The target is a cyanophage outer membrane protein-like beta-barrel domain-containing protein, possibly just one domain of it: MILKGIAATAATLALSGPALAGPFYANFERNDGFVGSQHGGAINELHVGVDGKLAENVSAYAQAGPAYLQPSSGDGDTQFSGKAGASVAISDSLGAYGEVSFLTGDDDASYGIKTGLRYDF

The starting design is a 93-residue minibinder: GLRLEIEPNPIFVVRDGRRQHTFNNYVFDADGELIFWTRAILRIDADGRRELELEEWRDGVLTVTPFPVDDDAEVLRYVREQLERALEFLRSQ

A model of the two together, with the target as the first chain:
Amino acid sequence: MILKGIAATAATLALSGPALAGPFYANFERNDGFVGSQHGGAINELHVGVDGKLAENVSAYAQAGPAYLQPSSGDGDTQFSGKAGASVAISDSLGAYGEVSFLTGDDDASYGIKTGLRYDF
Amino acid sequence: GLRLEIEPNPIFVVRDGRRQHTFNNYVFDADGELIFWTRAILRIDADGRRELELEEWRDGVLTVTPFPVDDDAEVLRYVREQLERALEFLRSQ
Repeated sequence: MILKGIAATAATLALSGPALAGPFYANFERNDGFVGSQHGGAINELHVGVDGKLAENVSAYAQAGPAYLQPSSGDGDTQFSGKAGASVAISDSLGAYGEVSFLTGDDDASYGIKTGLRYDF
Repeated sequence: GLRLEIEPNPIFVVRDGRRQHTFNNYVFDADGELIFWTRAILRIDADGRRELELEEWRDGVLTVTPFPVDDDAEVLRYVREQLERALEFLRSQ
């Protein structure tokens, strides 16, 4: 099936500065899921987090807060989510990163692990 | 310059007995804008049935191709093909 249309949407608002003193930040993220052209649901996350350097070439972050799950049909649900991650610069062009995440549920929690490589051309 | 990010370790999610794993490739331009991406989403339902969904975002167009898949070697072949498409996109820039 070939579908022309709106790409999956992630909207992120990050707040930092004097209102959140030090290395702290706030982050709002909305992710919409699709199955073909059909909207499959959305997750809205409002997190407070902290980031910093652990070494000259290593940075890390952790964030958590409420998560509002909106299925494509039926009632929404308020849960709690978080993630923590780190990145390392291997060279001027090459880096690696990893993240673990969780999302609570009424009966079960969901967990995720992400790893990645980044190359700047 | 351009930036490529490759995410080969999918997020494992358990919901209603279902699991999914996601393999992503992202290309960003010099301004940090996401200009091309692919996703391979392996979904395993509660009955153990498997579906692979291949997604590509290019030039404002999202292409989505779901189909059943029997084993992990087949999944990895499609994941590799998506990386090759991202590299081809980079060369075309």

The binder's first strand lies along the target's last, with backbone hydrogen bonds from binder L2, L4 and I6 to target F121, Y119 and L117. Nearby binder side chains meet target Y97, K114, T115, R118 and D120. All structures here are models, so every effect on binding is a prediction, not a measurement.

## Positions 2 and 3

What happens when the binder changes L to Q at position 2 and R to S at position 3? L2, in a loop, makes a backbone hydrogen bond with target F121, while R3 rests against target R118 and D120.

The pair is predicted to be strongly deleterious, and the starting design remains the current lead. No reliable binding arrangement emerges. Losing a hydrophobic side chain and a long charged one may loosen this end of the strand.

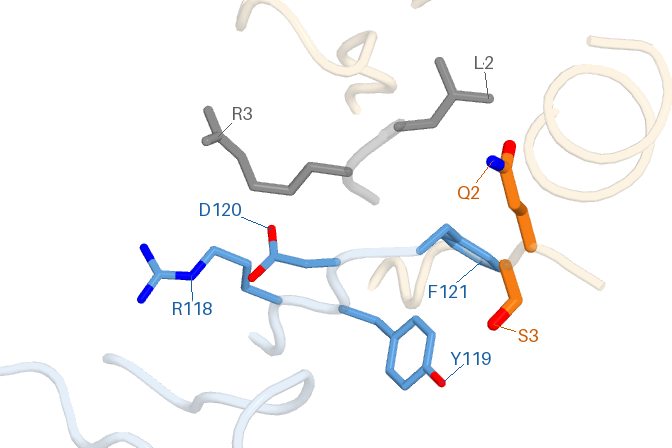
L2Q and R3S, laid onto the earlier design's pose near target R118, D120 and F121, with old side chains gray, new ones orange and target residues blue. In every panel, a dashed line is a polar contact in that particular model; the discussion ignores those that don't recur across predictions.

## Positions 5 and 60

How does the binder fare with E to D at position 5 and G to N at position 60? E5 hydrogen-bonds to target Y97 and leans on R118; G60 has no consistent target contact.

The mutant is predicted to be neutral and is not kept. The binder shifts, and D5 forms a salt bridge with R118, perhaps offsetting the lost Y97 bond. N60 gains no steady partner.

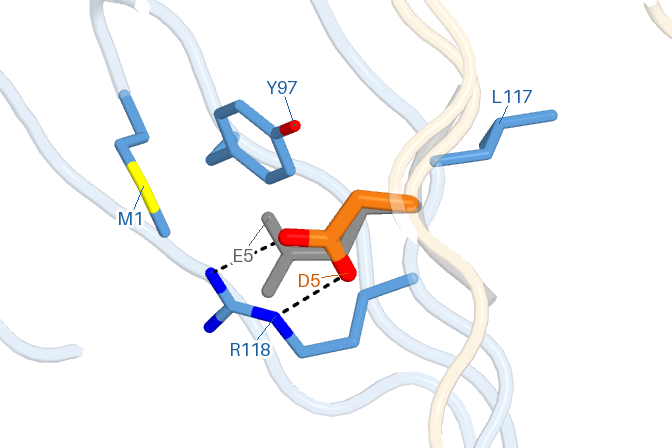
E5D near target Y97 and R118.

## Positions 9 and 12

What about N to K at position 9 with F to W at position 12? Binder N9 hydrogen-bonds to target T115, and F12 grazes target Y111, G112 and I113.

The calculation heavily disfavors this mutant and cannot place it with confidence. Lysine might be repelled by target K114, or tryptophan might be too bulky.

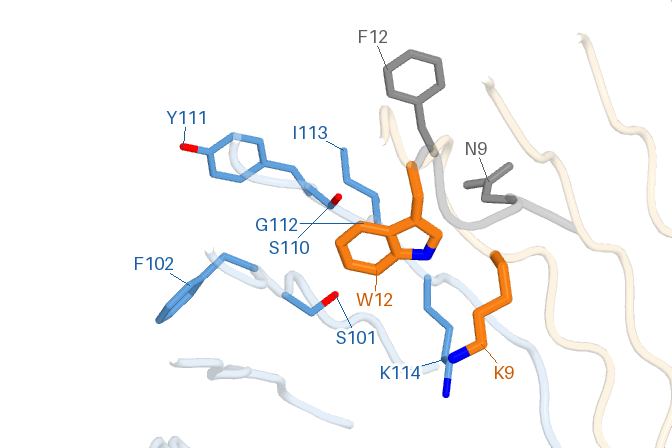
N9K and F12W laid onto the earlier design's pose, near target Y111, I113 and K114.

## Positions 2 and 8

What follows from L to M at position 2 and P to D at position 8? Binder L2 pairs with target F121, and P8 only brushes target T115 and G116.

The modelled interface improves, and this mutant becomes the current lead. M2 keeps the F121 bond. The binder shifts, and new backbone bonds join its D8, P10 and F12 to target T115, I113 and Y111. Proline lacks a backbone NH, so replacing it plausibly lets the strands pair further, though the changes are not tested apart.

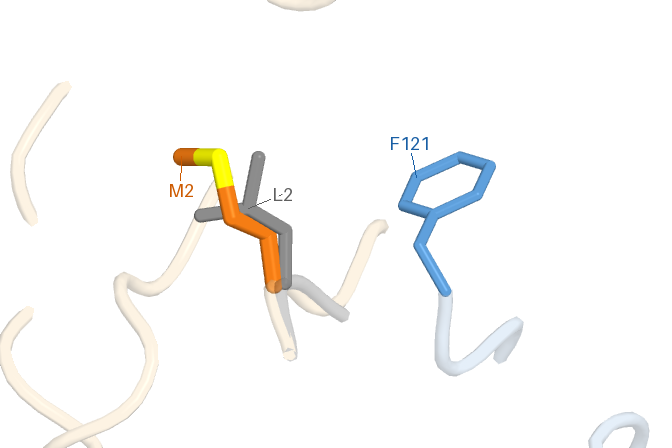
L2M beside target F121.

## Positions 7 and 90

What is the effect of E to W at position 7 and L to F at position 90? Binder E7 hydrogen-bonds to target Y97 and lies against K114. L90, in the helix, touches target F121.

Together they are predicted to weaken binding greatly, and the lead stands. The model finds no dependable pose. Tryptophan removes a negative charge beside K114, and either larger ring could crowd the interface.

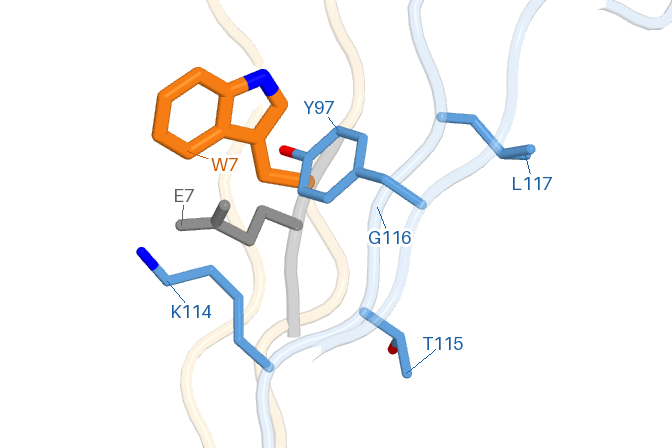
E7W near target Y97 and K114.

## Positions 18 and 20

Do R to N at position 18 and Q to R at position 20 matter? Both sit in the binder's second strand without lasting target contacts.

The changes are predicted to be harmless but bring no gain, so neither is kept. The new residues also lack steady contacts, which probably explains the indifference.

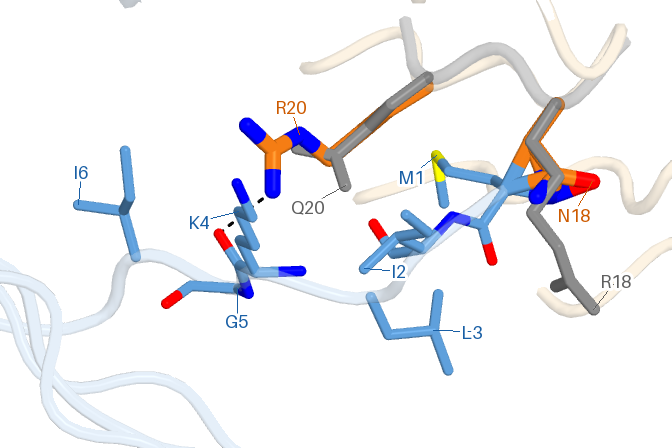
Q20R and R18N near target M1 through I6.

## Positions 7 and 55

How do E to V at position 7 and E to K at position 55 play out? Binder E7 meets target Y97 and K114, while E55, in the fourth strand, skims target A7.

The modelled interface deteriorates sharply, and the mutant is dropped. In a shifted pose, V7 still touches K114 but loses the Y97 bond, and K55 skims target A8. Valine offers neither a hydrogen-bonding side chain nor charge, although the charge reversal at 55 may also contribute.

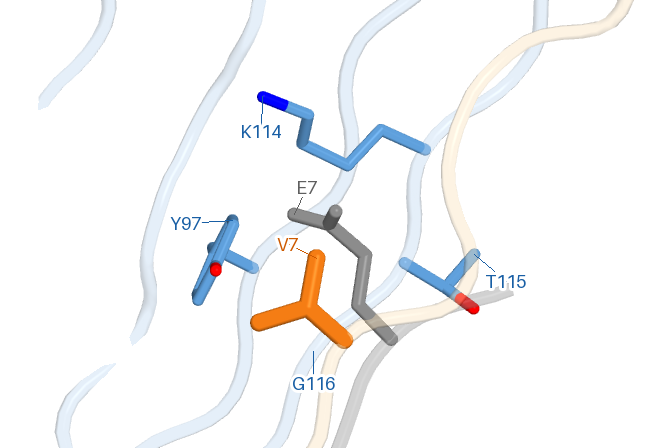
E7V near target Y97 and K114.

## Positions 2 and 6

What comes of M to I at position 2 and I to S at position 6? These binder residues make backbone bonds with target F121 and L117, respectively.

This combination is predicted to be harmful and is set aside. Both bonds survive, so the contacts do not explain the loss. Serine may support the strand less well than the branched, hydrophobic isoleucine it replaces.

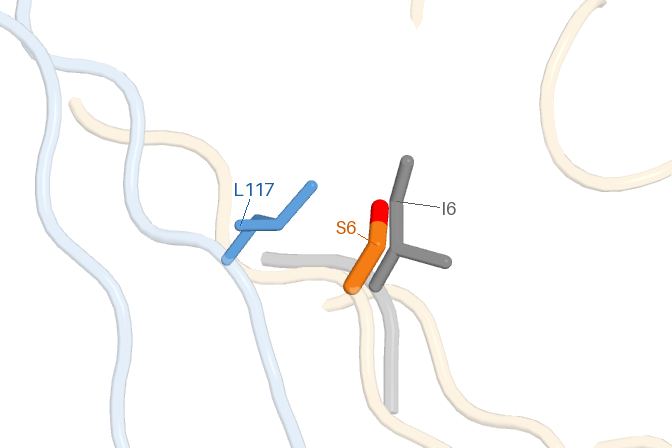
I6S beside target L117.

## Positions 3 and 5

What if the binder takes R to K at position 3 and E to S at position 5? R3 lies against target D120 and the like-charged R118. In the current lead, E5 forms a salt bridge with R118.

Binding is predicted to weaken severely, so the lead is unchanged. No trustworthy pose is found. Lysine preserves the charge at 3, making the lost acid at 5 the likelier, though unproven, cause.

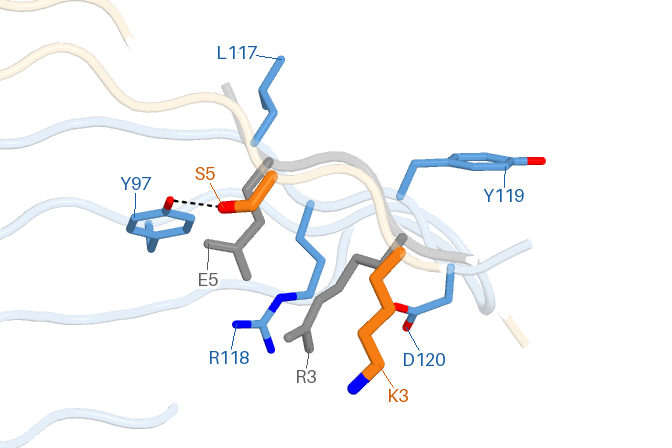
R3K and E5S near target Y97, R118 and D120.

## Positions 7 and 53

How does the calculation treat E to Y at position 7 with E to N at position 53? Binder E7 engages target Y97 and K114, whereas E53 has only a glancing contact with target F34.

It strongly disfavors the mutant, whose placement is uncertain, and neither change is kept. Tyrosine can hydrogen-bond, but it is bulky and uncharged, probably a poor substitute beside K114.

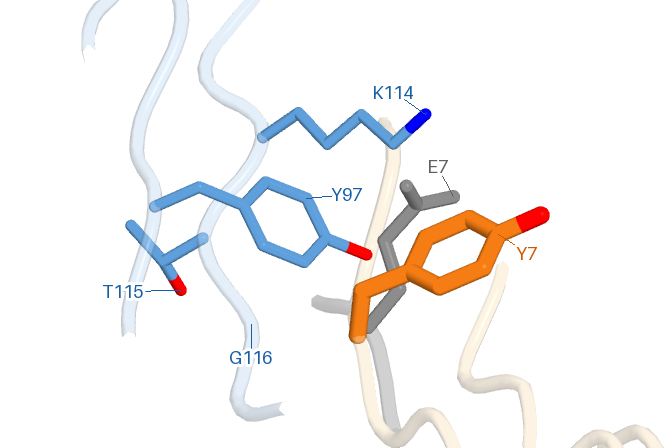
E7Y near target Y97 and K114.

## Positions 6 and 7

And I to N at position 6 with E to Y at position 7? Binder I6 pairs with target L117, next to E7's contacts with target Y97 and K114.

This mutant is predicted to be highly deleterious and is discarded. Again there is no credible pose. Every replacement of E7 accompanies a large computed loss, which implicates the glutamate, though each comes with a second change.

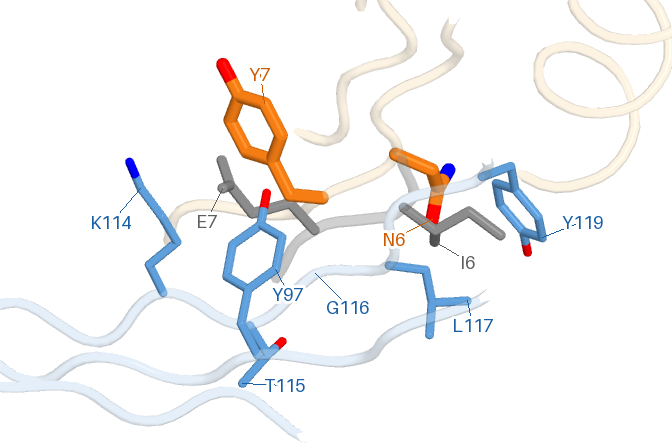
E7Y and I6N near target Y97, K114 and L117.

## Position 10

What does P to F at position 10 do alone? Binder P10 rests on target I113 and shares a backbone hydrogen bond with it.

The change is predicted to be beneficial and joins the current lead. F10 retains the backbone bond but not proline's packing against I113. The gain may come from a more regular strand, since phenylalanine suits a sheet better than proline.

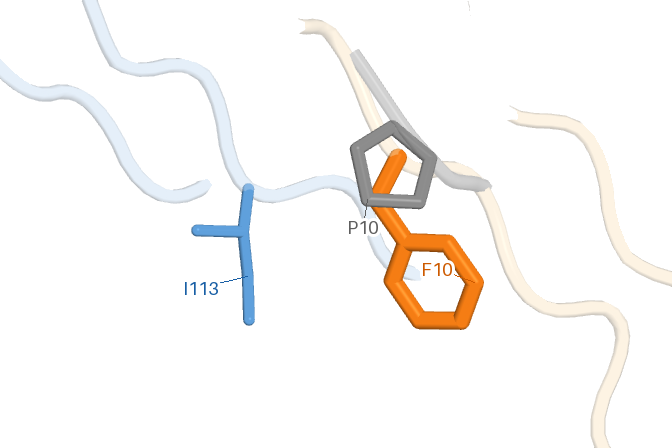
P10F beside target I113.

## Position 18

Does R to Q at position 18 make a difference? In the current lead, binder R18 forms a salt bridge with target D108.

The predicted effect is neutral, and R18 stays. Q18 has no stable target contact, suggesting that this peripheral salt bridge contributes little.

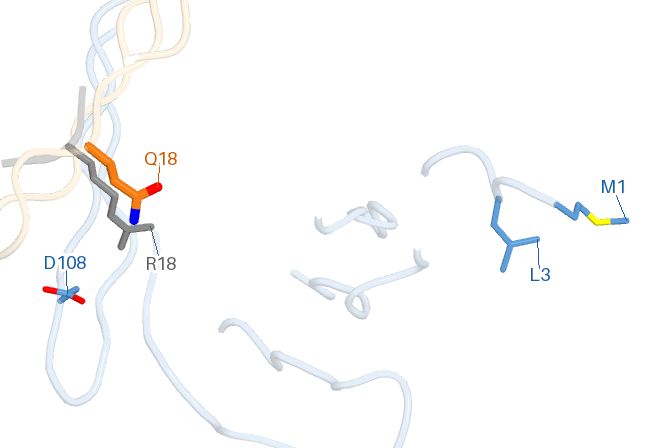
R18Q near target M1, L3 and D108.

## Positions 8 and 53

What results from D to A at position 8 and E to A at position 53? Binder D8 pairs through its backbone with target T115; E53 now has no regular target partner.

The calculation favors this mutant, making it the current lead. Binder A8 keeps the T115 bond, and A53 remains without a partner. Binder R15 trades packing on target D108 for a salt bridge with D107. Shedding two negative charges may help, and the aspartate at 8 appears dispensable.

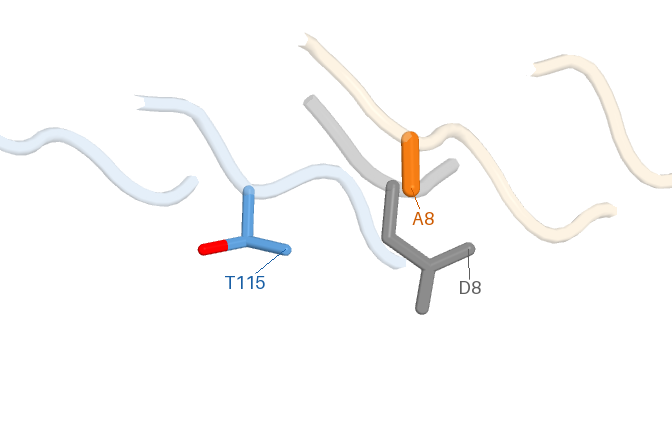
D8A beside target T115.

## Position 2

What happens with M to L at position 2, which restores the original residue? Binder M2 has a backbone bond to target F121.

The reversal is predicted to be neutral, so M2 remains. L2 holds the same bond, and in a shifted pose binder R3 swaps packing on target D120 for a salt bridge. This suggests that the earlier gain came mainly from position 8.

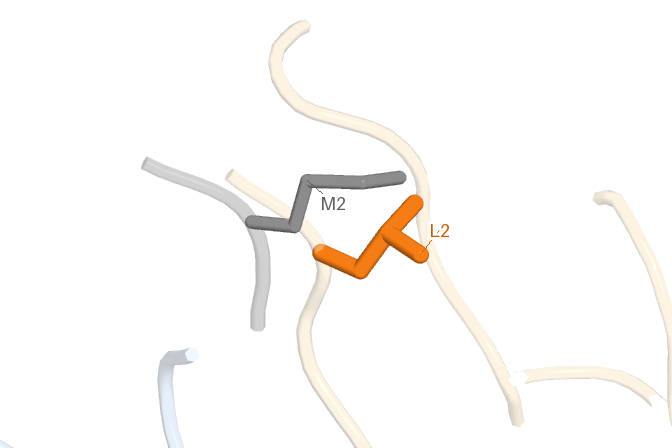
M2L, with no target residue close enough to be drawn.

## Positions 62 and 66

How do L to A at position 62 and P to V at position 66 fare? Both lie in the binder's fifth strand, with no persistent target contact.

They are predicted to be helpful, and both enter the current lead. Neither new residue gains a steady contact, so the interface offers no explanation. Valine in place of proline might stabilize the binder's own sheet.

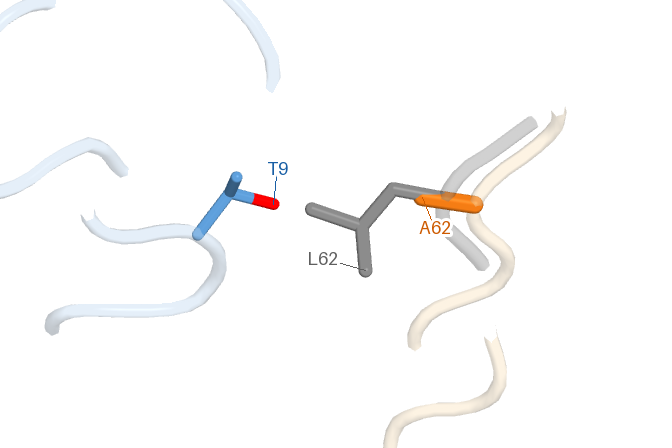
L62A near target T9, with the old binder laid onto the new pose.

## Positions 5 and 39

What about E to K at position 5 and R to K at position 39? Binder E5 hydrogen-bonds to target Y97 and touches R118, while R39, in the third strand, grazes target A10.

The modelled interface deteriorates greatly, and the lead holds. K5 touches Y97 and R118 without the hydrogen bond, and K39 loses its contact. The binder shifts, its R3 and V14 losing packing on target D120 and A109. A positive charge beside R118 is the likely problem.

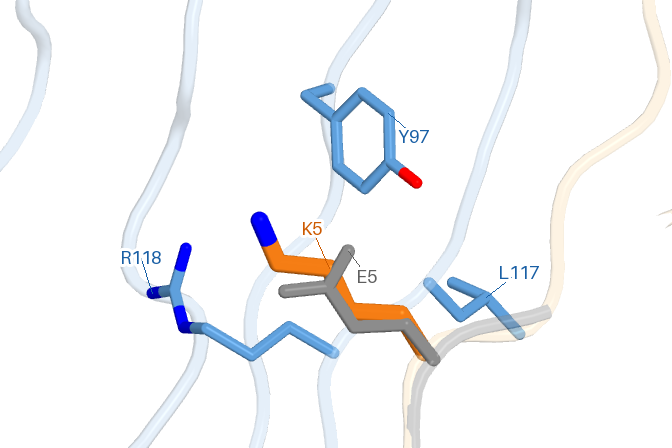
E5K near target Y97 and R118.

## Position 14

What is the effect of V to L at position 14? Binder V14, in a loop, makes a backbone bond with target A109 and nestles against A109 and Y111.

The calculation disfavors leucine, so valine stays. L14 keeps those contacts, but binder D16 now approaches the like-charged target D108, while binder R18 forms a salt bridge with it. The longer side chain may nudge the loop into a less favorable position.

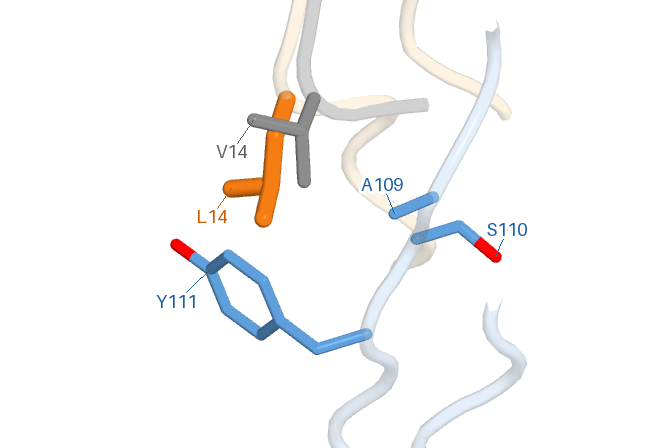
V14L near target A109 and Y111.

## Positions 10 and 15

What follows from F to L at position 10 and R to Y at position 15? Binder F10 pairs with target I113, and R15 lies against target D107.

The mutant is predicted to weaken binding and is not adopted. L10 keeps the backbone bond, and Y15 touches D107 and D108. However, binder V14 loses packing on target A109, and binder D16 nears D108. Removing a positive charge beside this acidic loop may be costly, though leucine could share responsibility.

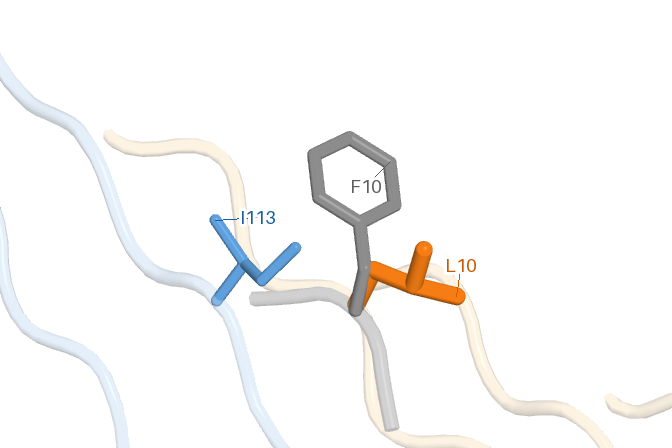
F10L beside target I113.

## What the target favors

The best design is the mutant made at positions 62 and 66: GMRLEIEANFIFVVRDGRRQHTFNNYVFDADGELIFWTRAILRIDADGRRELALEEWRDGVATVTVFPVDDDAEVLRYVREQLERALEFLRSQ

It carries M2, A8, F10, A53, A62 and V66, has a confidently modelled interface, and is predicted to bind far better than the starting design.

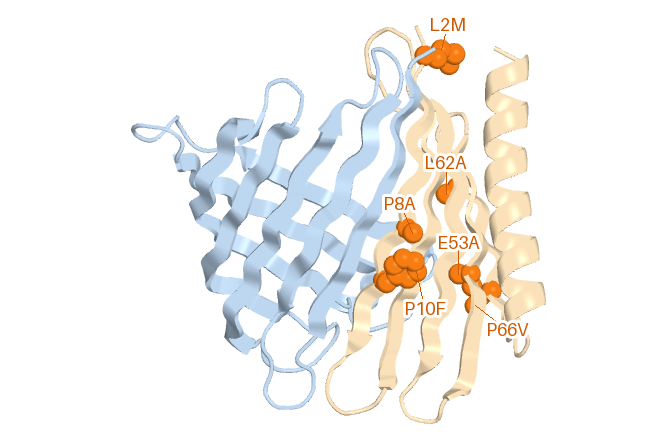
The final complex, with the target pale blue, the binder pale orange and side chains that differ from the start as orange spheres.

Above all, the predictions favor uninterrupted strand pairing, with the even-numbered binder positions from 2 to 14 bonded to the odd-numbered target residues from F121 back to A109. They prefer hydrophobic side chains here: methionine or leucine at 2, isoleucine at 6, alanine at 8, phenylalanine at 10 and compact valine at 14.

Between these, they favor an acid at 5 beside target Y97 and R118, and glutamate at 7 beside Y97 and K114. Arginine at 3 and 15, near target D120 and D107, also seems worth keeping, while position 18 is tolerant. Most of these preferences rest on paired changes. The models argue against proline in the pairing strand, lysine at 5, uncharged residues at 7, leucine at 14 and small polar residues at 6.